# Tuning a minibinder against a DUF4242 domain-containing protein

The binder covers a mostly helical surface on a DUF4242 domain-containing protein from Gammaproteobacteria, where methionines and leucines lie alongside many acidic side chains.

Target sequence: MMKNYMVAHTFKSEEHRSKHFEASSQLTPEYMREHMKNDSASFQMNWGNPDEMVTYCWWKAESPAAILEMLGEMAELYHNDIKEMPLVANVAD

Starting binder, 81 residues: SRQLERLRERVRDSEPLRKFLARVERFLDEVRRTGKYTPRQIRNRVEAMLFQLKVVRPDLVSEEFVEMVRRYAEEVIEELQ

Structure prediction before any mutation:
């Protein structure tokens, strides 16, 4: 059963942040839609500020472990705070 | 599996590579168990895993290692067809 999760990725260091942005700059929304999902976890959205040491992601997933598995080695760049968000109000057009 | 045994020997002395291989193995076990993935989807996920490793530990990712992982994925794809 897929649930909504908010993931706060706190970069472990400036070097880890640099690796994150280098990797993410090579990704298109189309690529991420195709490759950042499986039956257990599906990446939905990221919110970030490049001047900050944290970035936030919305995932639909069966569990926090499913999210970490999809992230693979990239999860090692961050301290990961994964919280289930059962209540959603979306007012976007 | 012939490719998995070769990989296990190749990564024996490297904890990061052993962890990576375990992730690949878990995915390919899911592929076998569920039967829900096309060959294209299997290849794409394996390439994404290799990309992730290259970002975090480029020092550990040789062309030889990449090819060994790809061969393992292809062995599983052939097994399912």
């Amino acid at each position: 059963m897929m649930k909504n999760y908010m993931v706060a990725h706190t970069f472990k260091s400036e070097e880890h942040r640099s690796k994150h942005f280098e990797a993410s700059s090579q990704l298109t929304p189309e690529y991420m839609r195709e490759h950042m999902k499986n039956d257990s976890a599906s990446f939905q959205m990221n919110w970030g500020n490049p001047d900050e040491m944290v970035t936030y992601c919305w995932w639909k997933a069966e569990s926090p472990a499913a999210i970490l598995e999809m992230l693979g080695e990239m999860a090692e760049l961050y301290h990961n705070d994964i919280k289930e968000m059962p209540l959603v109000a979306n007012v976007a057009d | 599996s012939r490719q998995l045994e070769r990989l296990r020997e190749r990564v024996r002395d490297s904890e990061p590579l052993r962890k990576f291989l375990a992730r690949v193995e878990r995915f390919l076990d899911e592929v076998r168990r569920t039967g829900k993935y096309t060959p294209r989807q299997i290849r794409n996920r394996v390439e994404a895993m290799l990309f992730q490793l290259k970002v975090v530990r480029p020092d550990l990712v040789s062309e030889e290692f990449v090819e060994m992982v790809r061969r393992y994925a292809e062995e599983v794809i052939e097994e399912l067809q």

The binder's helix 2 faces target Glu69 and Glu73, while its helix 3 lies across Ala23, His35, Met70 and Met74. All structures and binding effects here are computed predictions, not laboratory measurements. Each variant is built from and compared with the parent sequence, the best design up to that point.

## F51S

Is the F51S variant predicted to bind the target more strongly?

Prediction: No, it appears to bind more weakly. Phe51 in helix 3 rests against target Ala23 and Gln26, and a small, polar serine probably cannot replace that packing. The variant has no reliable modelled pose to confirm this.

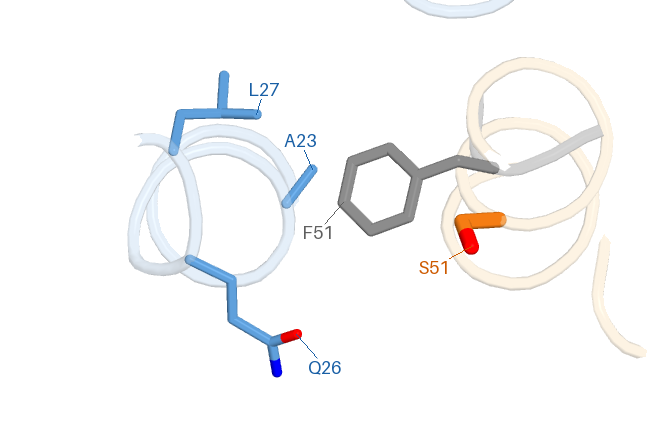
F51S beside target Ala23, Gln26 and Leu27, with the old side chain gray, the new one orange and target residues blue. Here and below, any dashes link polar atoms that lie close in one sampled model; a bond that most other predictions lack is treated as absent in the text.

## N44Y and V55E

What do N44Y and V55E do to the binder's affinity?

Prediction: They lower it sharply. In the parent's helix 3, Asn44 touches target His35, and Val55 meets target Lys19, Ala23 and Met74. Burying a glutamate there could be costly, but the pose is uncertain and either change may be responsible.

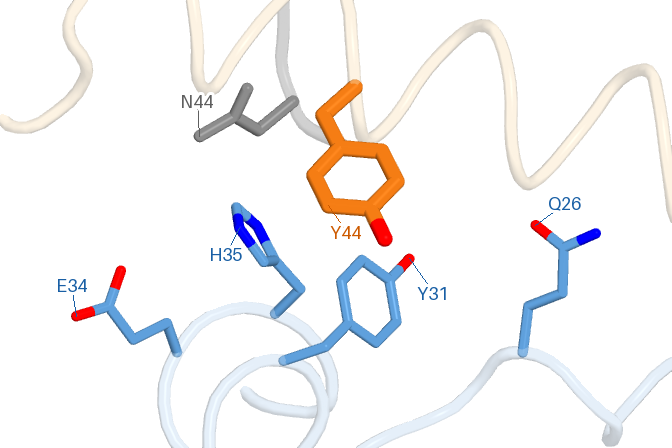
N44Y near target Tyr31, Glu34 and His35.

## R23E and E30R

If R23E and E30R went into helix 2, would the complex be more or less stable?

Prediction: Less stable. The parent's Arg23 forms a salt bridge with target Glu73, which a glutamate would likely repel. That may outweigh any relief from removing binder Glu30 near target Asp39, although no dependable pose emerges.

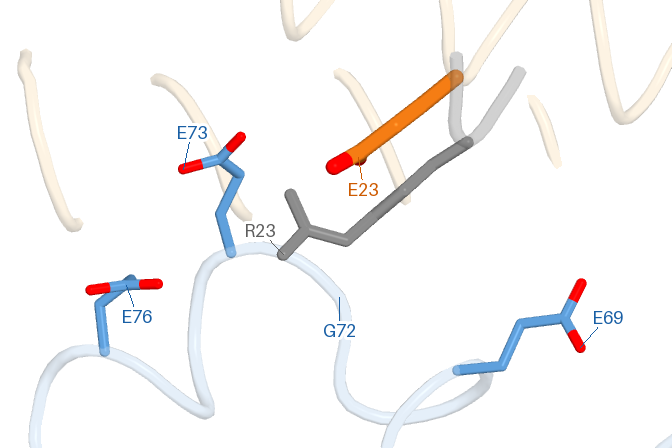
R23E near target Glu69, Gly72, Glu73 and Glu76.

## D29A and N44K

Is the variant with D29A and N44K predicted to bind more strongly?

Prediction: No, it appears comparable. Position 29 in helix 2 makes no lasting target contact, while Lys44 gives up target His35 and only grazes Tyr31. Elsewhere, binder Arg33 and Arg45 pick up target Asp39 and His35, and binder Val56 loses target Met74. Gains and losses may cancel, and the parent stays.

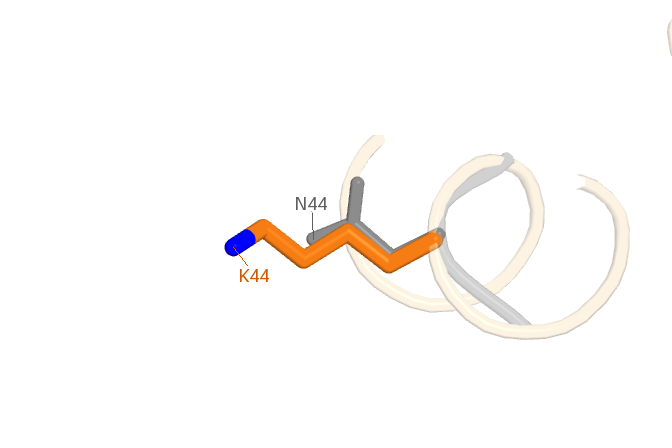
N44K, with the old binder overlaid on the new pose.

## V55Y

What does V55Y do to affinity?

Prediction: It lowers it. Binder Val55 fits among target Lys19, Ala23 and Met74, where tyrosine may be too bulky. The variant cannot be placed with confidence, so crowding remains a guess.

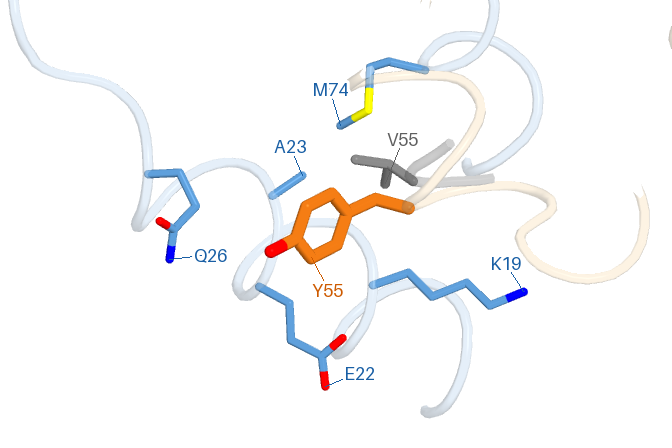
V55Y among target Lys19, Glu22, Ala23 and Met74.

## D29A

With D29A alone, would the complex be more or less stable?

Prediction: More stable. Neither side chain holds the target, so contacts do not explain the gain; alanine may simply suit helix 2 better than aspartate. The result suggests that N44K offset this benefit earlier. D29A joins the parent sequence.

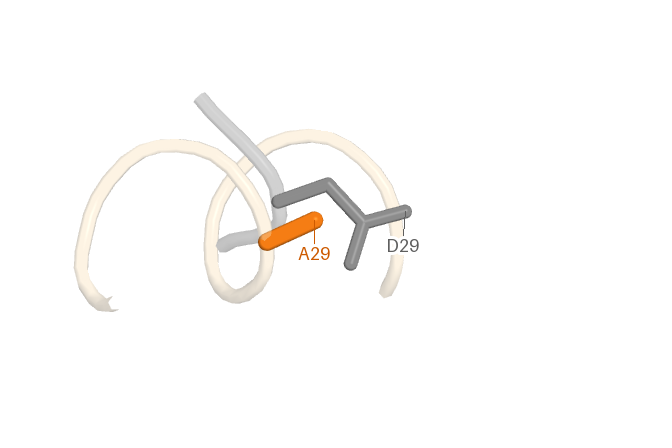
D29A, with no target residue near enough to draw.

## R26K and Q52Y

Are R26K and Q52Y predicted to strengthen binding?

Prediction: No, binding appears weaker. In helix 2, Arg26 pairs with target Glu69, which the shorter lysine hardly reaches. In helix 3, Tyr52 still touches target Met74 but lacks glutamine's hydrogen bonds to the backbone of Met70 and Leu71. Either loss could matter.

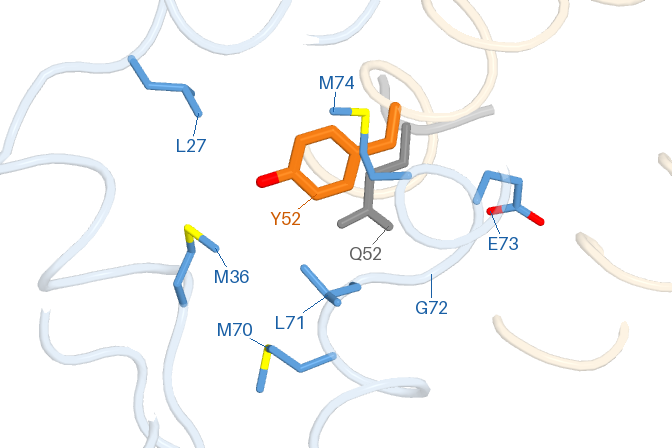
Q52Y beside target Met70, Leu71 and Met74.

## N44E and L53I

What do N44E and L53I, both in helix 3, do to affinity?

Prediction: They reduce it. Glu44 hydrogen-bonds to target His35 but brings negative charge close to Glu34, while Ile53 keeps leucine's contact with target Glu73. Binder Arg23 and Arg45 gain contacts, but Gln52 loses its bonds to the target backbone and Phe51 leaves target Gln26. Repulsion or a shifted fit could be the cause.

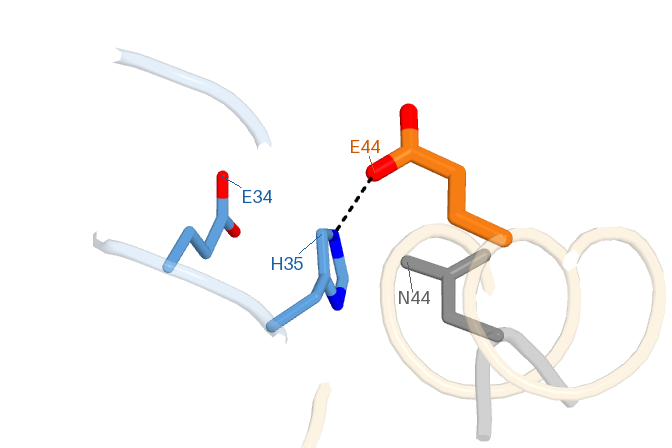
N44E beside target Glu34 and His35.

## R23Y and Q52F

If R23Y and Q52F went into the binder, would the complex be more or less stable?

Prediction: Much less stable. Tyrosine lacks the charge that Arg23 offers target Glu73, and phenylalanine cannot reproduce the hydrogen bonds from Gln52 to the target backbone. Both plausibly hurt, though the bound arrangement is unresolved.

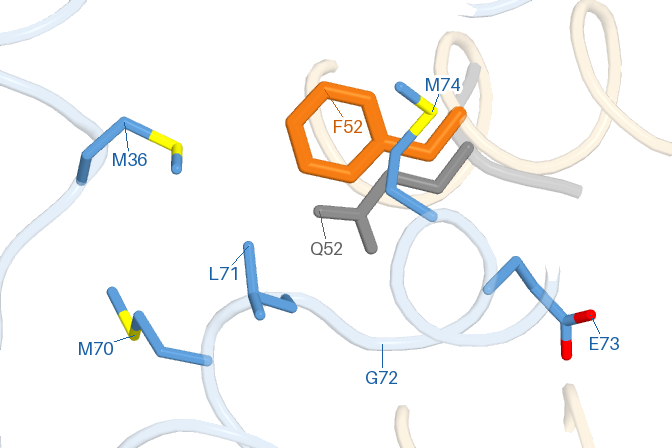
Q52F near target Met70, Leu71 and Met74.

## R40K and R57Y

Is the variant with R40K and R57Y predicted to bind more strongly?

Prediction: Yes, it appears to bind far more strongly. Neither arginine steadily engages the target, nor does the new Lys40 in helix 3. Tyr57, in a loop, lies against target Glu73 and Glu76 and hydrogen-bonds to the latter. A ring with a polar tip may suit this spot, although neither change is tested alone. Both enter the parent sequence.

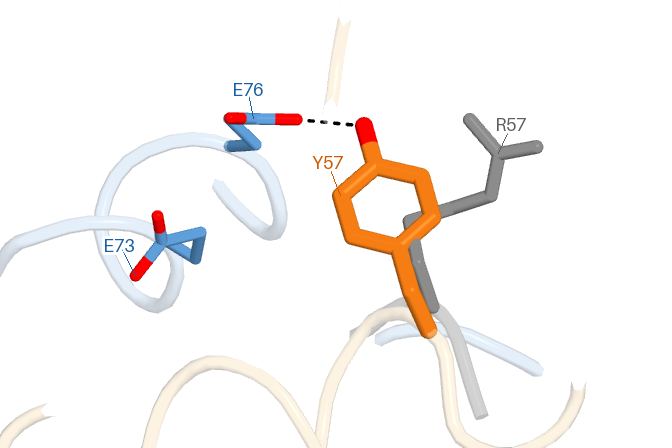
R57Y beside target Glu73 and Glu76.

## Q52L

What does Q52L do to affinity?

Prediction: It lowers it greatly. Leucine keeps the contact with target Met74, but its nonpolar side chain cannot bond to the backbone of Met70 and Leu71. The effect seems to spread: despite new contacts elsewhere, binder Val55 and Val56 lose target Met74, and Tyr57 loses its hydrogen bond to target Glu76.

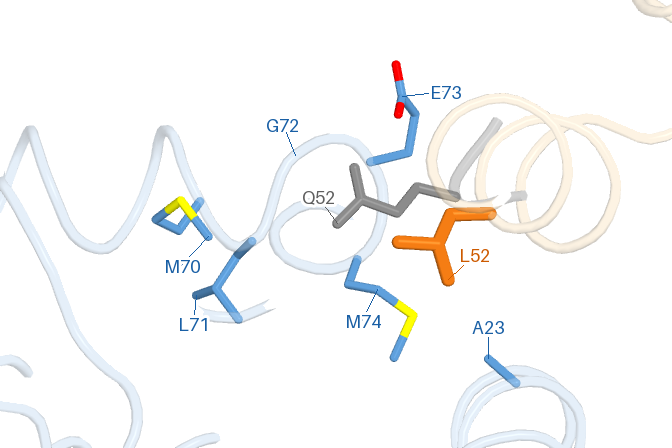
Q52L among target Ala23, Met70, Leu71 and Met74.

## S14N and Q52M

Would S14N and Q52M make the complex more or less stable?

Prediction: Less stable. Binder position 14, in a loop, has no persistent target contact before or after. Met52 touches target Met74 without glutamine's backbone bonds, which seems the likelier cause.

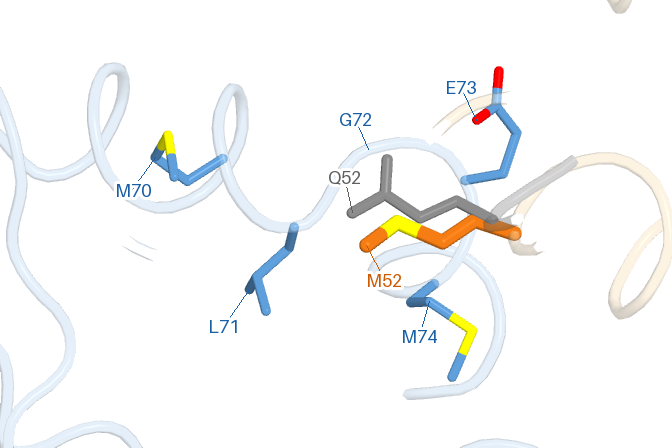
Q52M beside target Met70, Leu71 and Met74.

## F20M and P58Y

Are F20M and P58Y predicted to tighten binding?

Prediction: No, binding appears far weaker. In the parent, Phe20 of helix 2 leans on target Glu73, and the loop residue Pro58 brushes target Lys19. Losing a flat ring or proline's rigidity could hurt, but without a trustworthy pose the cause is unclear.

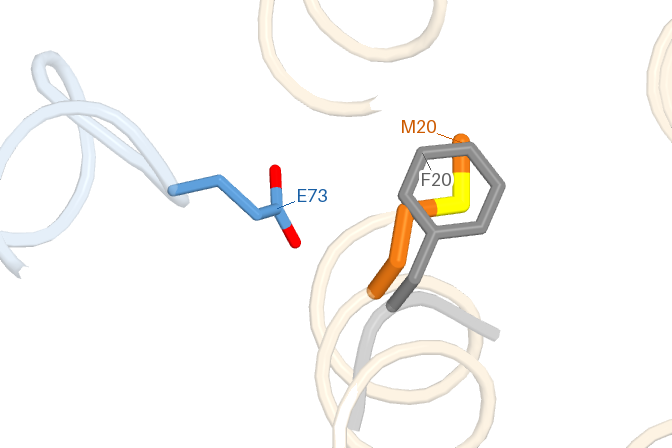
F20M next to target Glu73.

## Q52M

What does Q52M alone do to affinity?

Prediction: It lowers it. Methionine again keeps target Met74 and forfeits the bonds to Met70 and Leu71. A new hydrogen bond from binder Arg45 to the backbone of target Lys37 apparently falls short of compensating. Q52M is therefore unfavorable even without S14N.

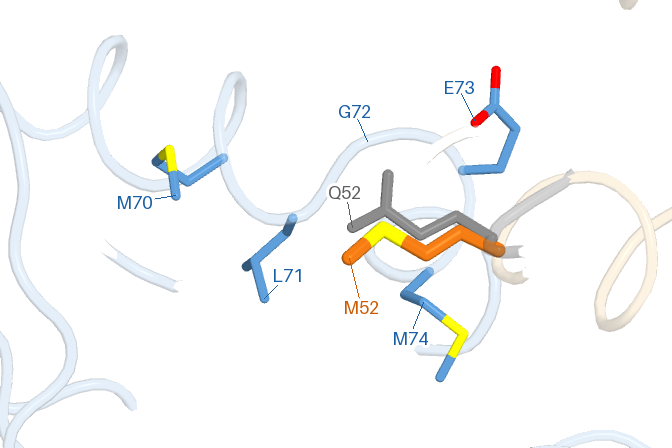
Q52M alongside target Met70 through Met74.

## K19R and E30R

If K19R and E30R went into the binder's helix 2, would the complex be more or less stable?

Prediction: More stable. Neither position holds the target in the parent. Now Arg19 forms a salt bridge with target Glu76, and Arg30 with Asp39 and Glu62. Binder Tyr37 also engages target Asn38 and Asp39, while binder Lys36 loses its bridge to Asp39.

Arginine's reach and charge seem to suit these acidic sites, which hints that R23E was the trouble in the earlier pairing with E30R. The two contributions are not separated, and both changes are carried forward.

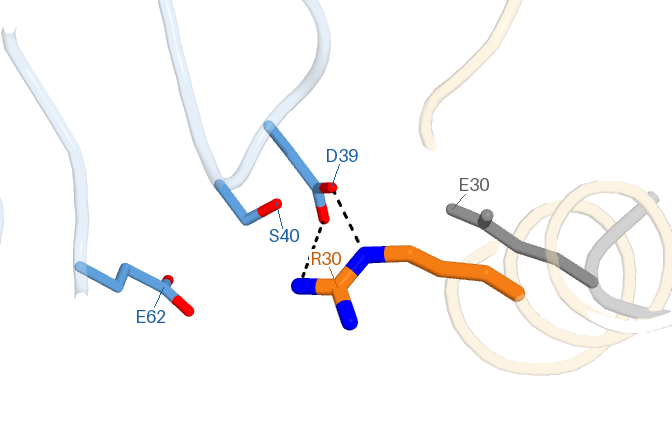
E30R near target Asp39, Ser40 and Glu62.

## R23L

Is the R23L variant predicted to bind more strongly?

Prediction: No, it appears to bind much more weakly. Leucine sits against target Gly72 and Glu73 but cannot keep the salt bridge to Glu73. Among other shifts, binder Arg30 trades target Glu62 for Glu69. Packing seems a poor substitute for positive charge at position 23, and the parent stays.

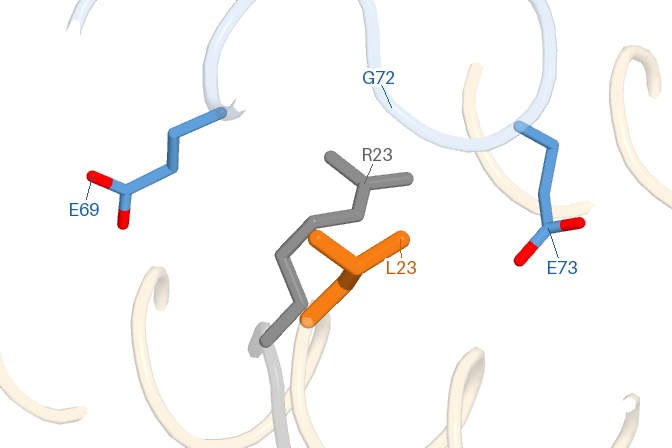
R23L beside target Glu69, Gly72 and Glu73.

## What the target wants

The best design carries K19R, D29A, E30R, R40K and R57Y. It is predicted to be far better than the start, with a confidently modelled interface.

Final sequence: SRQLERLRERVRDSEPLRRFLARVERFLARVRRTGKYTPKQIRNRVEAMLFQLKVVYPDLVSEEFVEMVRRYAEEVIEELQ

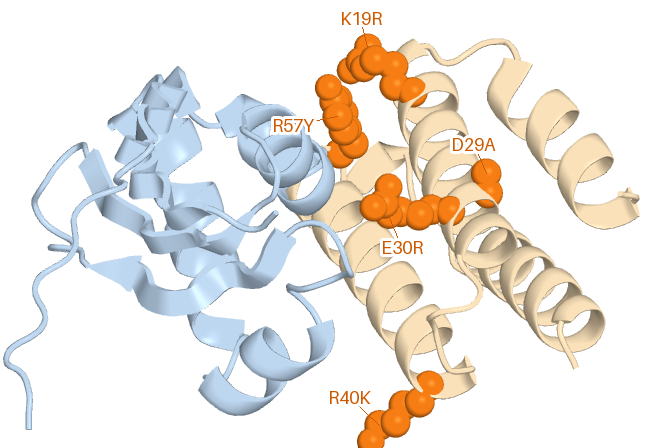
The final complex, with the target pale blue, the binder pale orange and side chains that differ from the start as orange spheres.

The predictions favor a positively charged face on binder helix 2, with Arg19, Arg23 and Arg26 meeting target Glu76, Glu73 and Glu69, and Arg30 reaching target Asp39 and Glu62. Alanine is preferred to aspartate at position 29, off the interface.

On helix 3, they favor Gln52 bonding to the target backbone at Met70 and Leu71, surrounded by nonpolar Phe51, Leu53, Val55 and Val56. Binder Asn44 and Arg45 add hydrogen bonds around target His35, and the binder's loop residues Tyr37 and Tyr57 combine packing with hydrogen bonding.

The clearest things to avoid, by these predictions, are hydrophobic replacements for Gln52 or Arg23, a small polar residue at 51 and a bulky ring at 55.